User: A tryptophan lies at one edge of a mostly helical site on the carrier domain-containing protein from Actinomycetes. How does a nanobody meet that surface?
Target sequence: MNSPGPTSPVTGLRDWLRERVAHYAERDPGSIDPAARLTAYGLDSVYALILCGDLEDHTGIVLEPTVVWDHPTIDGLAAHIEGLAARTGSPGDAR
Starting nanobody: QVQLQESGGGLVQAGGSLKLSCTASGLISSLDYMGWFRQIARKKREFVASIRLSTGKTNYLDSVKGRFIISRDDAKNTLYLQMNSLKPEDTAVYYCAAFRRPSPSGYRKLSLYWGQGTQVTVSS

In silico complex, binder last:
């Protein structure tokens, strides 16, 4: 059912998050563990706000600023946002 | 390159109100966010409230939602925090913050600016 084109604002979100976290932490993307807490990479509450804004820009989904605090791993954050996209982008919402 | 000056702190009884101000000057046109953080004794600074300058979207720490209101006056380059229904646990040094996100290319790093802080003390 999925098309290889742009079918979802959250396609590849974990890879995108890994690259953004690596960029903020000045590390190689391959060294970023998606199950680790972001604080393990020195990313504090300022970076939580920045990441939230970058996610809104990337996905087009409006996010609560606490989303990164509430879901402090790449895996948890991606799963949460994927769930939001499913609710807000449902067929009934679009049509 | 950005200067932030806070004012409005002080001593207040529980249930009272204060309004903090933060005036920004310098190279402010490229900032992405302004906000308030606080430092409670022996703890790291914690986020309190922010406003995203391009959209006006406001965000709040859950424990202050409904009690604190962030706003700004663009003409004066001034950020405000109206603090209502204050509790002893709100006692902290409050810092104004402003920042510009790193560029996607990595050429520009995070630009993060802090004020000197203003003490808020809420007595029971």
């Amino acid at each position: 059912m999925n098309s290889p084109g742009p079918t979802s604002p959250v396609t590849g979100l974990r890879d995108w998050l890994r690259e953004r976290v690596a960029h903020y932490a000045e590390r190689d993307p391959g060294s970023i563990d998606p199950a680790a807490r972001l604080t393990a990479y020195g990313l504090d509450s300022v970076y939580a706000l920045i990441l939230c804004g970058d996610l809104e820009d990337h996905t087009g989904i409006v996010l609560e600023p606490t989303v990164v605090w509430d879901h402090p791993t790449i895996d948890g954050l991606a799963a949460h946002i994927e769930g939001l996209a499913a609710r807000t982008g449902s067929p009934g919402d679009a049509r | 390159q950005v200067q932030l000056q806070e004012s409005g702190g002080g001593l207040v009884q529980a249930g009272g109100s204060l309004k903090l101000s933060c005036t920004a000057s310098g190279l402010i046109s490229s900032l992405d966010y302004m906000g308030w953080f606080r430092q409670i004794a022996r703890k790291k600074r914690e986020f309190v409230a922010s406003i995203r300058l391009s959209t006006g979207k406001t965000n709040y720490l859950d424990s202050v939602k409904g009690r604190f209101i962030i706003s700004r006056d663009d003409a004066k380059n001034t950020l405000y925090l109206q603090m209502n229904s204050l509790k002893p646990e709100d006692t902290a040094v409050y810092y104004c913050a402003a920042f510009r996100r790193p560029s996607p290319s990595g050429y520009r790093k995070l630009s993060l600016y802090w004020g000197q802080g203003t003490q808020v003390t809420v007595s029971s």

Reply: All structures and binding outcomes here are computed, not measured. Numbering runs sequentially along each chain, and every mutation is in the binder.

The tryptophan, target W69, meets the binder's framework F47. Nearby, target V46, L49 and I50 form a hydrophobic patch under CDR3's F99. Binder R52, K57 and R101 pair with an acidic stretch of the target: D54, E56 and D57.

User: The first step makes R101->Q, S103->Y, G106->D and L110->P, all in CDR3. What happens?

Reply: The variant ranks lower than the starting design, which remains the incumbent, the best so far. Originally R101 forms salt bridges with target D54 and D57, the S103 backbone hydrogen-bonds to H23, G106 grazes H23, and L110 rests on Y47 and I50. The variant has no reliable placement, and the four effects cannot be separated.

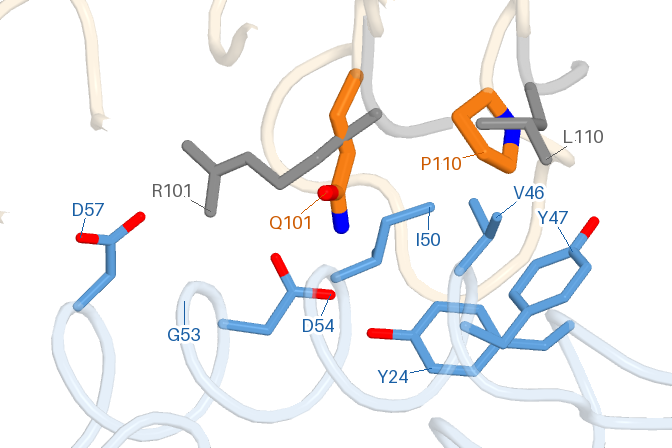
R101->Q and L110->P overlaid on the earlier pose near target Y47, I50, D54 and D57, with old side chains gray, new ones orange and target residues blue. Throughout, dashed lines are the polar contacts of just the one model drawn; the description keeps to bonds found in a majority of the models.

User: What about R52->V in CDR2 with R101->N?

Reply: Predicted affinity decreases, so neither is kept. Both arginines pair with target acids, R52 with E56 and D57, and both replacements are shorter and uncharged. Lost charge pairing is a plausible cause, though the variant's pose is uncertain.

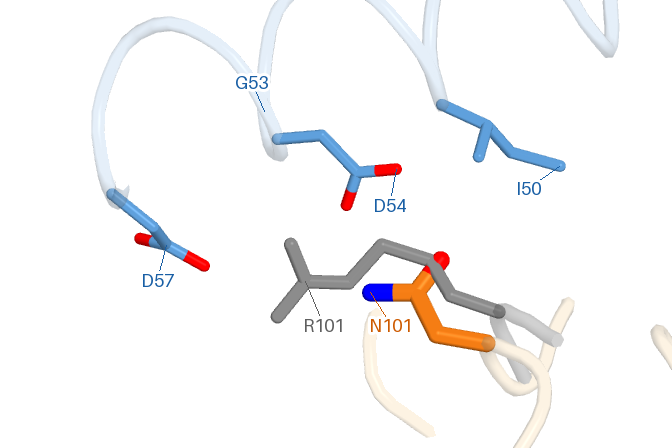
R101->N overlaid on the earlier pose beside target I50, D54 and D57.

User: And R52->I alone?

Reply: It is predicted to impair binding and is dropped. Isoleucine cannot replace the salt bridges to target E56 and D57, and no dependable pose emerges. This single mutation suggests that the long, positive side chain matters here.

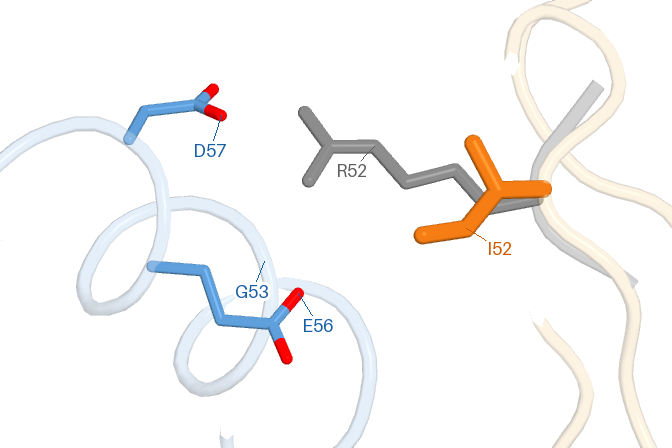
R52->I overlaid on the earlier pose near target G53, E56 and D57.

User: How do R52->S and N59->D fare, both in CDR2?

Reply: The pair ranks lower, leaving the incumbent in place. Serine gives up the same salt bridges, while aspartate puts a negative charge where N59 lies against target P65, near E64. Either could contribute, but the docking is too uncertain to tell.

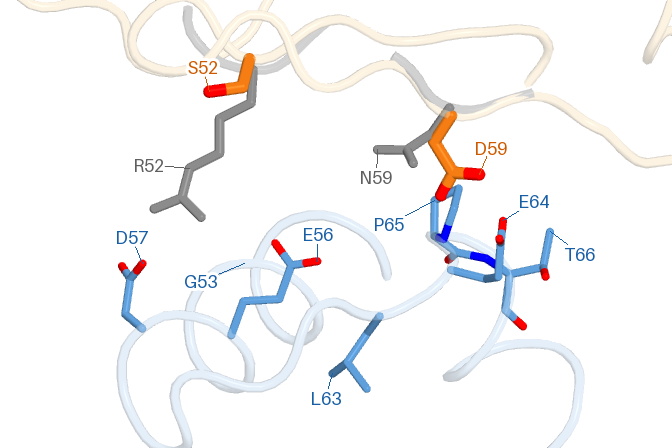
R52->S and N59->D overlaid on the earlier pose near target E56, D57, E64 and P65.

User: What does N59->G do?

Reply: Predicted affinity increases, making this the new incumbent. Glycine only brushes target P65, so the benefit may come from the binder settling differently. Framework F37 and R45 now reach target S45, and R101 hydrogen-bonds to the G53 backbone, although binder K109 loses its salt bridge to E26.

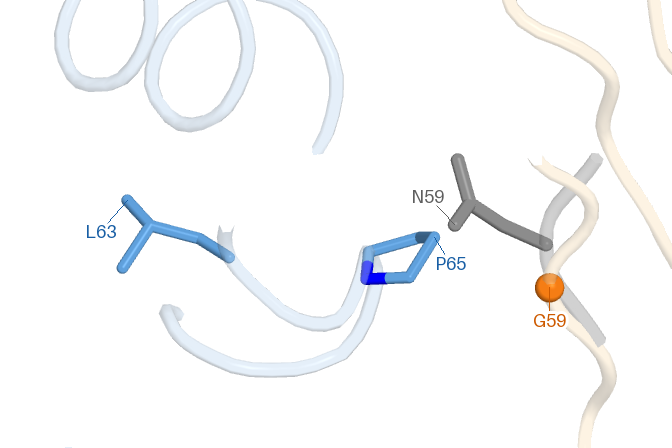
N59->G beside target L63 and P65.

User: Next come G59->P and, in CDR3, P104->L.

Reply: Together they are predicted to improve binding, and both carry forward. P59 sets its nonpolar ring against target L49 and P65. L104 lightly touches R20 and H23, where proline only grazed R20. Binder Y33 gains contact with target I50, and R52 takes over the G53 backbone hydrogen bond from R101, while the contacts with target S45 disappear. Neither mutation can take sole credit.

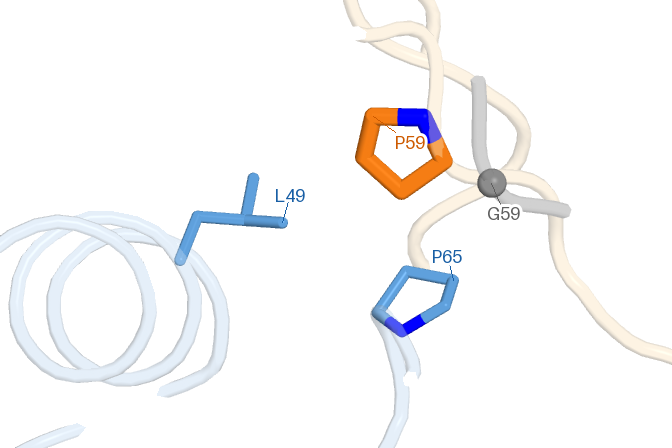
G59->P beside target L49 and P65.

User: What of T55->N and P59->G in CDR2, with R101->A and Y107->P in CDR3?

Reply: This combination ranks higher and becomes the incumbent. A101 still touches target I50 but gives up the salt bridges to D54 and D57, so those are dispensable in this setting. G59 retains only a light touch on P65, and positions 55 and 107 make no consistent contact before or after.

Elsewhere, binder F47 gains target T66 and binder S50 gains L49, while binder D62 comes near the like-charged D70. These mixed changes do not clearly explain the gain.

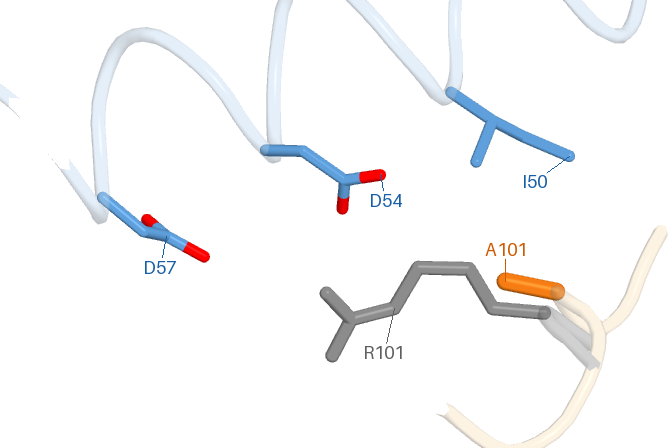
R101->A near target I50, D54 and D57.

User: And K57->R in CDR2 with L104->V?

Reply: Predicted affinity is higher, and both join the incumbent. R57 keeps the salt bridge to target E56 and lies against V62, giving up lysine's hydrogen bond to the L63 backbone. Arginine's broad, flat tip may suit a spot where an acid borders a nonpolar side chain. V104 sits against target R20, as leucine does, and adds a backbone hydrogen bond to H23.

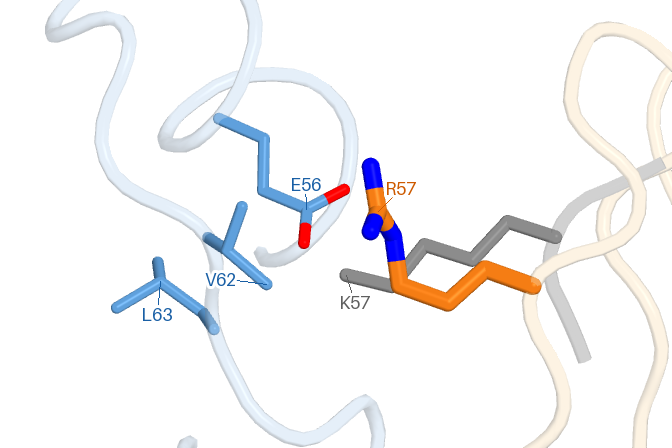
K57->R beside target E56, V62 and L63.

User: How about F99->W, A101->W, V104->P and P107->F in CDR3?

Reply: Predicted affinity decreases sharply, and the set is discarded. In the incumbent, F99 covers target V46, L49 and I50, with A101 also on I50, so two tryptophans may crowd that patch. Proline may also reshape the loop where V104 meets R20 and H23, while position 107 has no regular contact to lose. Without a trustworthy pose, these remain guesses.

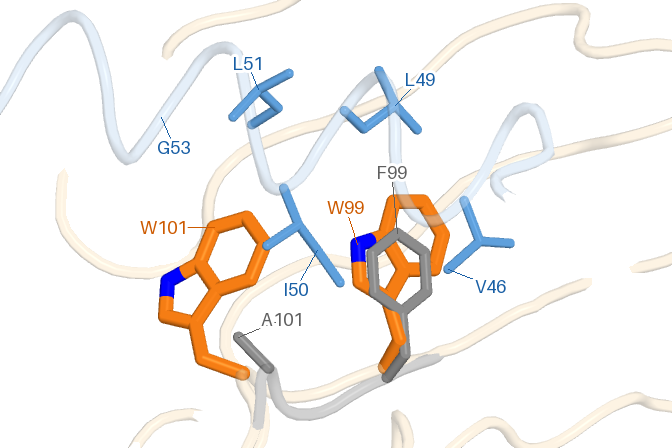
F99->W and A101->W overlaid on the earlier pose near target V46, L49 and I50.

User: What follows from G59->N and, in CDR3, P102->F?

Reply: The variant ranks far lower and cannot be placed reliably, so the incumbent stands. P102 nestles against target Y24 and Y47; phenylalanine is bulkier and removes proline's restraint on the loop. Asparagine also reverses the earlier favorable mutation beside target P65, so both may contribute.

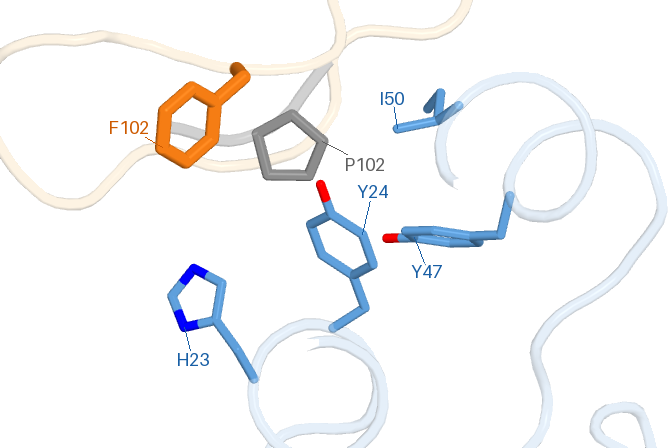
P102->F overlaid on the earlier pose near target H23, Y24, Y47 and I50.

User: Take Y33->R in CDR1 with L110->M.

Reply: They are predicted to impair binding severely and are not kept. Y33 lies on target L49 and I50 and hydrogen-bonds to the L49 backbone; arginine trades all that for a salt bridge to D54. M110 meets I50 in place of leucine's V46 and Y47. Binder A101 loses target I50 and P102 loses Y47, though framework contacts appear. The new charge pair and framework contacts seem poor compensation for the disturbed hydrophobic center.

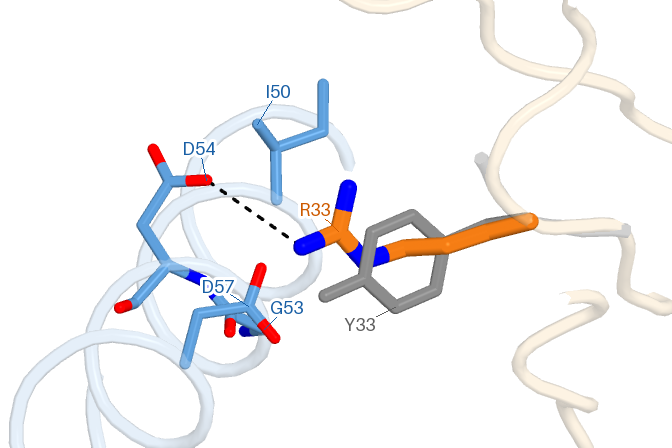
Y33->R near target I50, D54 and D57, with the old binder overlaid on the new pose.

User: What does V104->L do by itself?

Reply: Predicted affinity is essentially unchanged, and the incumbent keeps valine. Leucine still rests on target R20 but lacks the backbone hydrogen bond to H23. Either nonpolar side chain appears to serve, which points to K57->R as the likelier source of the earlier paired gain.

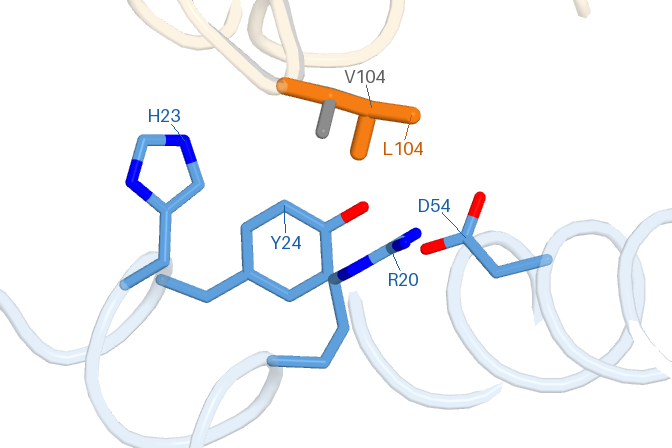
V104->L near target R20, H23 and Y24.

User: And V104->E?

Reply: Predicted affinity is much lower, so valine stays. Glutamate might be expected to pair with target R20, yet it makes no stable contact, and neighboring S103 also loses its hydrogen bond to H23. Nonpolar contact with R20 seems to hold this part of the loop better than an opposite charge does.

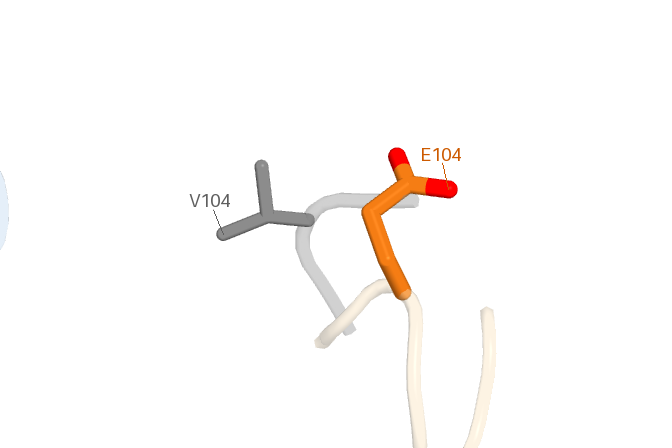
V104->E with the old binder overlaid on the new pose and no target residue close enough to be drawn.

User: What about Y33->K with G59->R?

Reply: This pair ranks far below the incumbent and is dropped. Lysine removes the aromatic ring from target L49 and I50, while arginine adds bulk and charge beside P65. Both seem ill suited to nonpolar partners, but the pose is unresolved and neither is isolated.

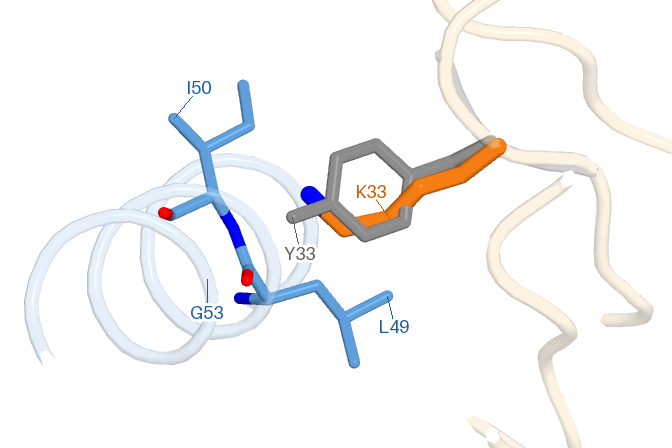
Y33->K overlaid on the earlier pose near target L49, I50 and G53.

User: Consider T58->R and G59->N in CDR2, plus P102->V and L110->K in CDR3.

Reply: A large decrease in predicted affinity leaves the incumbent unchanged. T58 and G59 only skim target P65, whereas P102 engages Y24 and Y47, and L110 engages V46 and Y47. A lysine charge on that hydrophobic surface could be costly, though four mutations and no convincing pose leave the cause open.

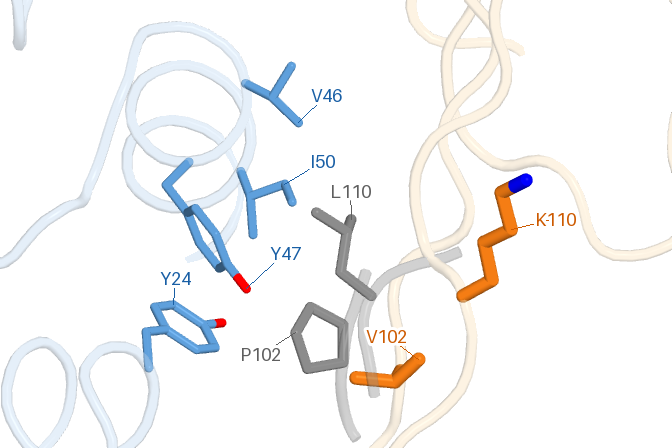
P102->V and L110->K overlaid on the earlier pose near target Y24, V46, Y47 and I50.

User: And L110->I?

Reply: It ranks far lower, so leucine is retained. Isoleucine keeps target V46 and Y47 and even adds I50. However, binder S50 loses target L49, S103 loses H23, and V104 loses R20. Branching closer to the backbone may shift the loop, so an added local contact comes with losses elsewhere.

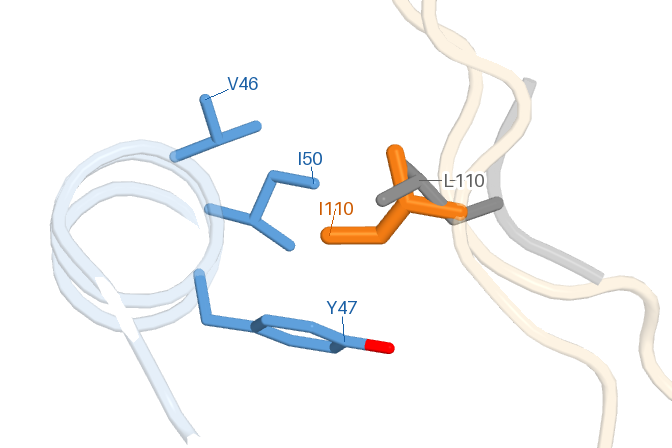
L110->I beside target V46, Y47 and I50.

User: Which design comes out on top?

Reply: The one formed by the step with K57->R and L104->V. It ranks far higher than the start and has a confidently predicted interface. Its net mutations are T55->N, K57->R, N59->G, R101->A, P104->V and Y107->P.
Final nanobody: QVQLQESGGGLVQAGGSLKLSCTASGLISSLDYMGWFRQIARKKREFVASIRLSNGRTGYLDSVKGRFIISRDDAKNTLYLQMNSLKPEDTAVYYCAAFRAPSVSGPRKLSLYWGQGTQVTVSS

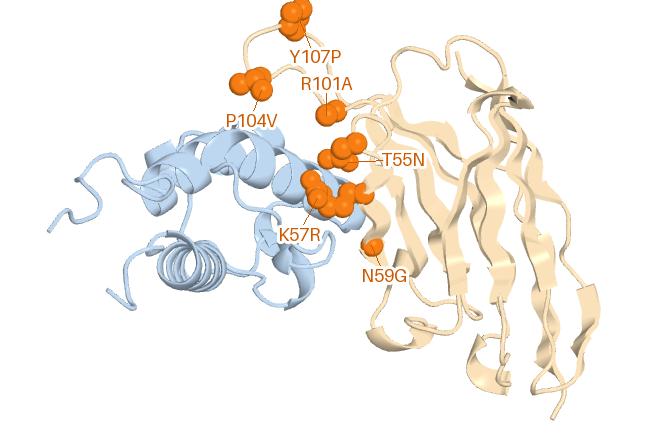
The whole final complex, with the target pale blue, the binder pale orange and side chains that differ from the start as orange spheres.

User: What does this target want from a binder?

Reply: The predictions favor nonpolar cover for target V46, Y47, L49 and I50, supplied by binder Y33, F99, L110 and L112, with leucine's shape preferred at 110. Binder F47 meets target W69, and P102 fits against Y24 and Y47. At the acidic edge, they favor binder R52 facing target D57 and R57 facing E56, while alanine suffices at 101. The best-ranking designs have glycine or proline at binder position 59 and valine or leucine at 104.

The predictions argue against isoleucine at binder position 52 or 110 and glutamate at 104. Less certainly, since these mutations appear only in combinations, they disfavor positive charges at 33 or 110, tryptophans at 99 and 101, and replacing P102.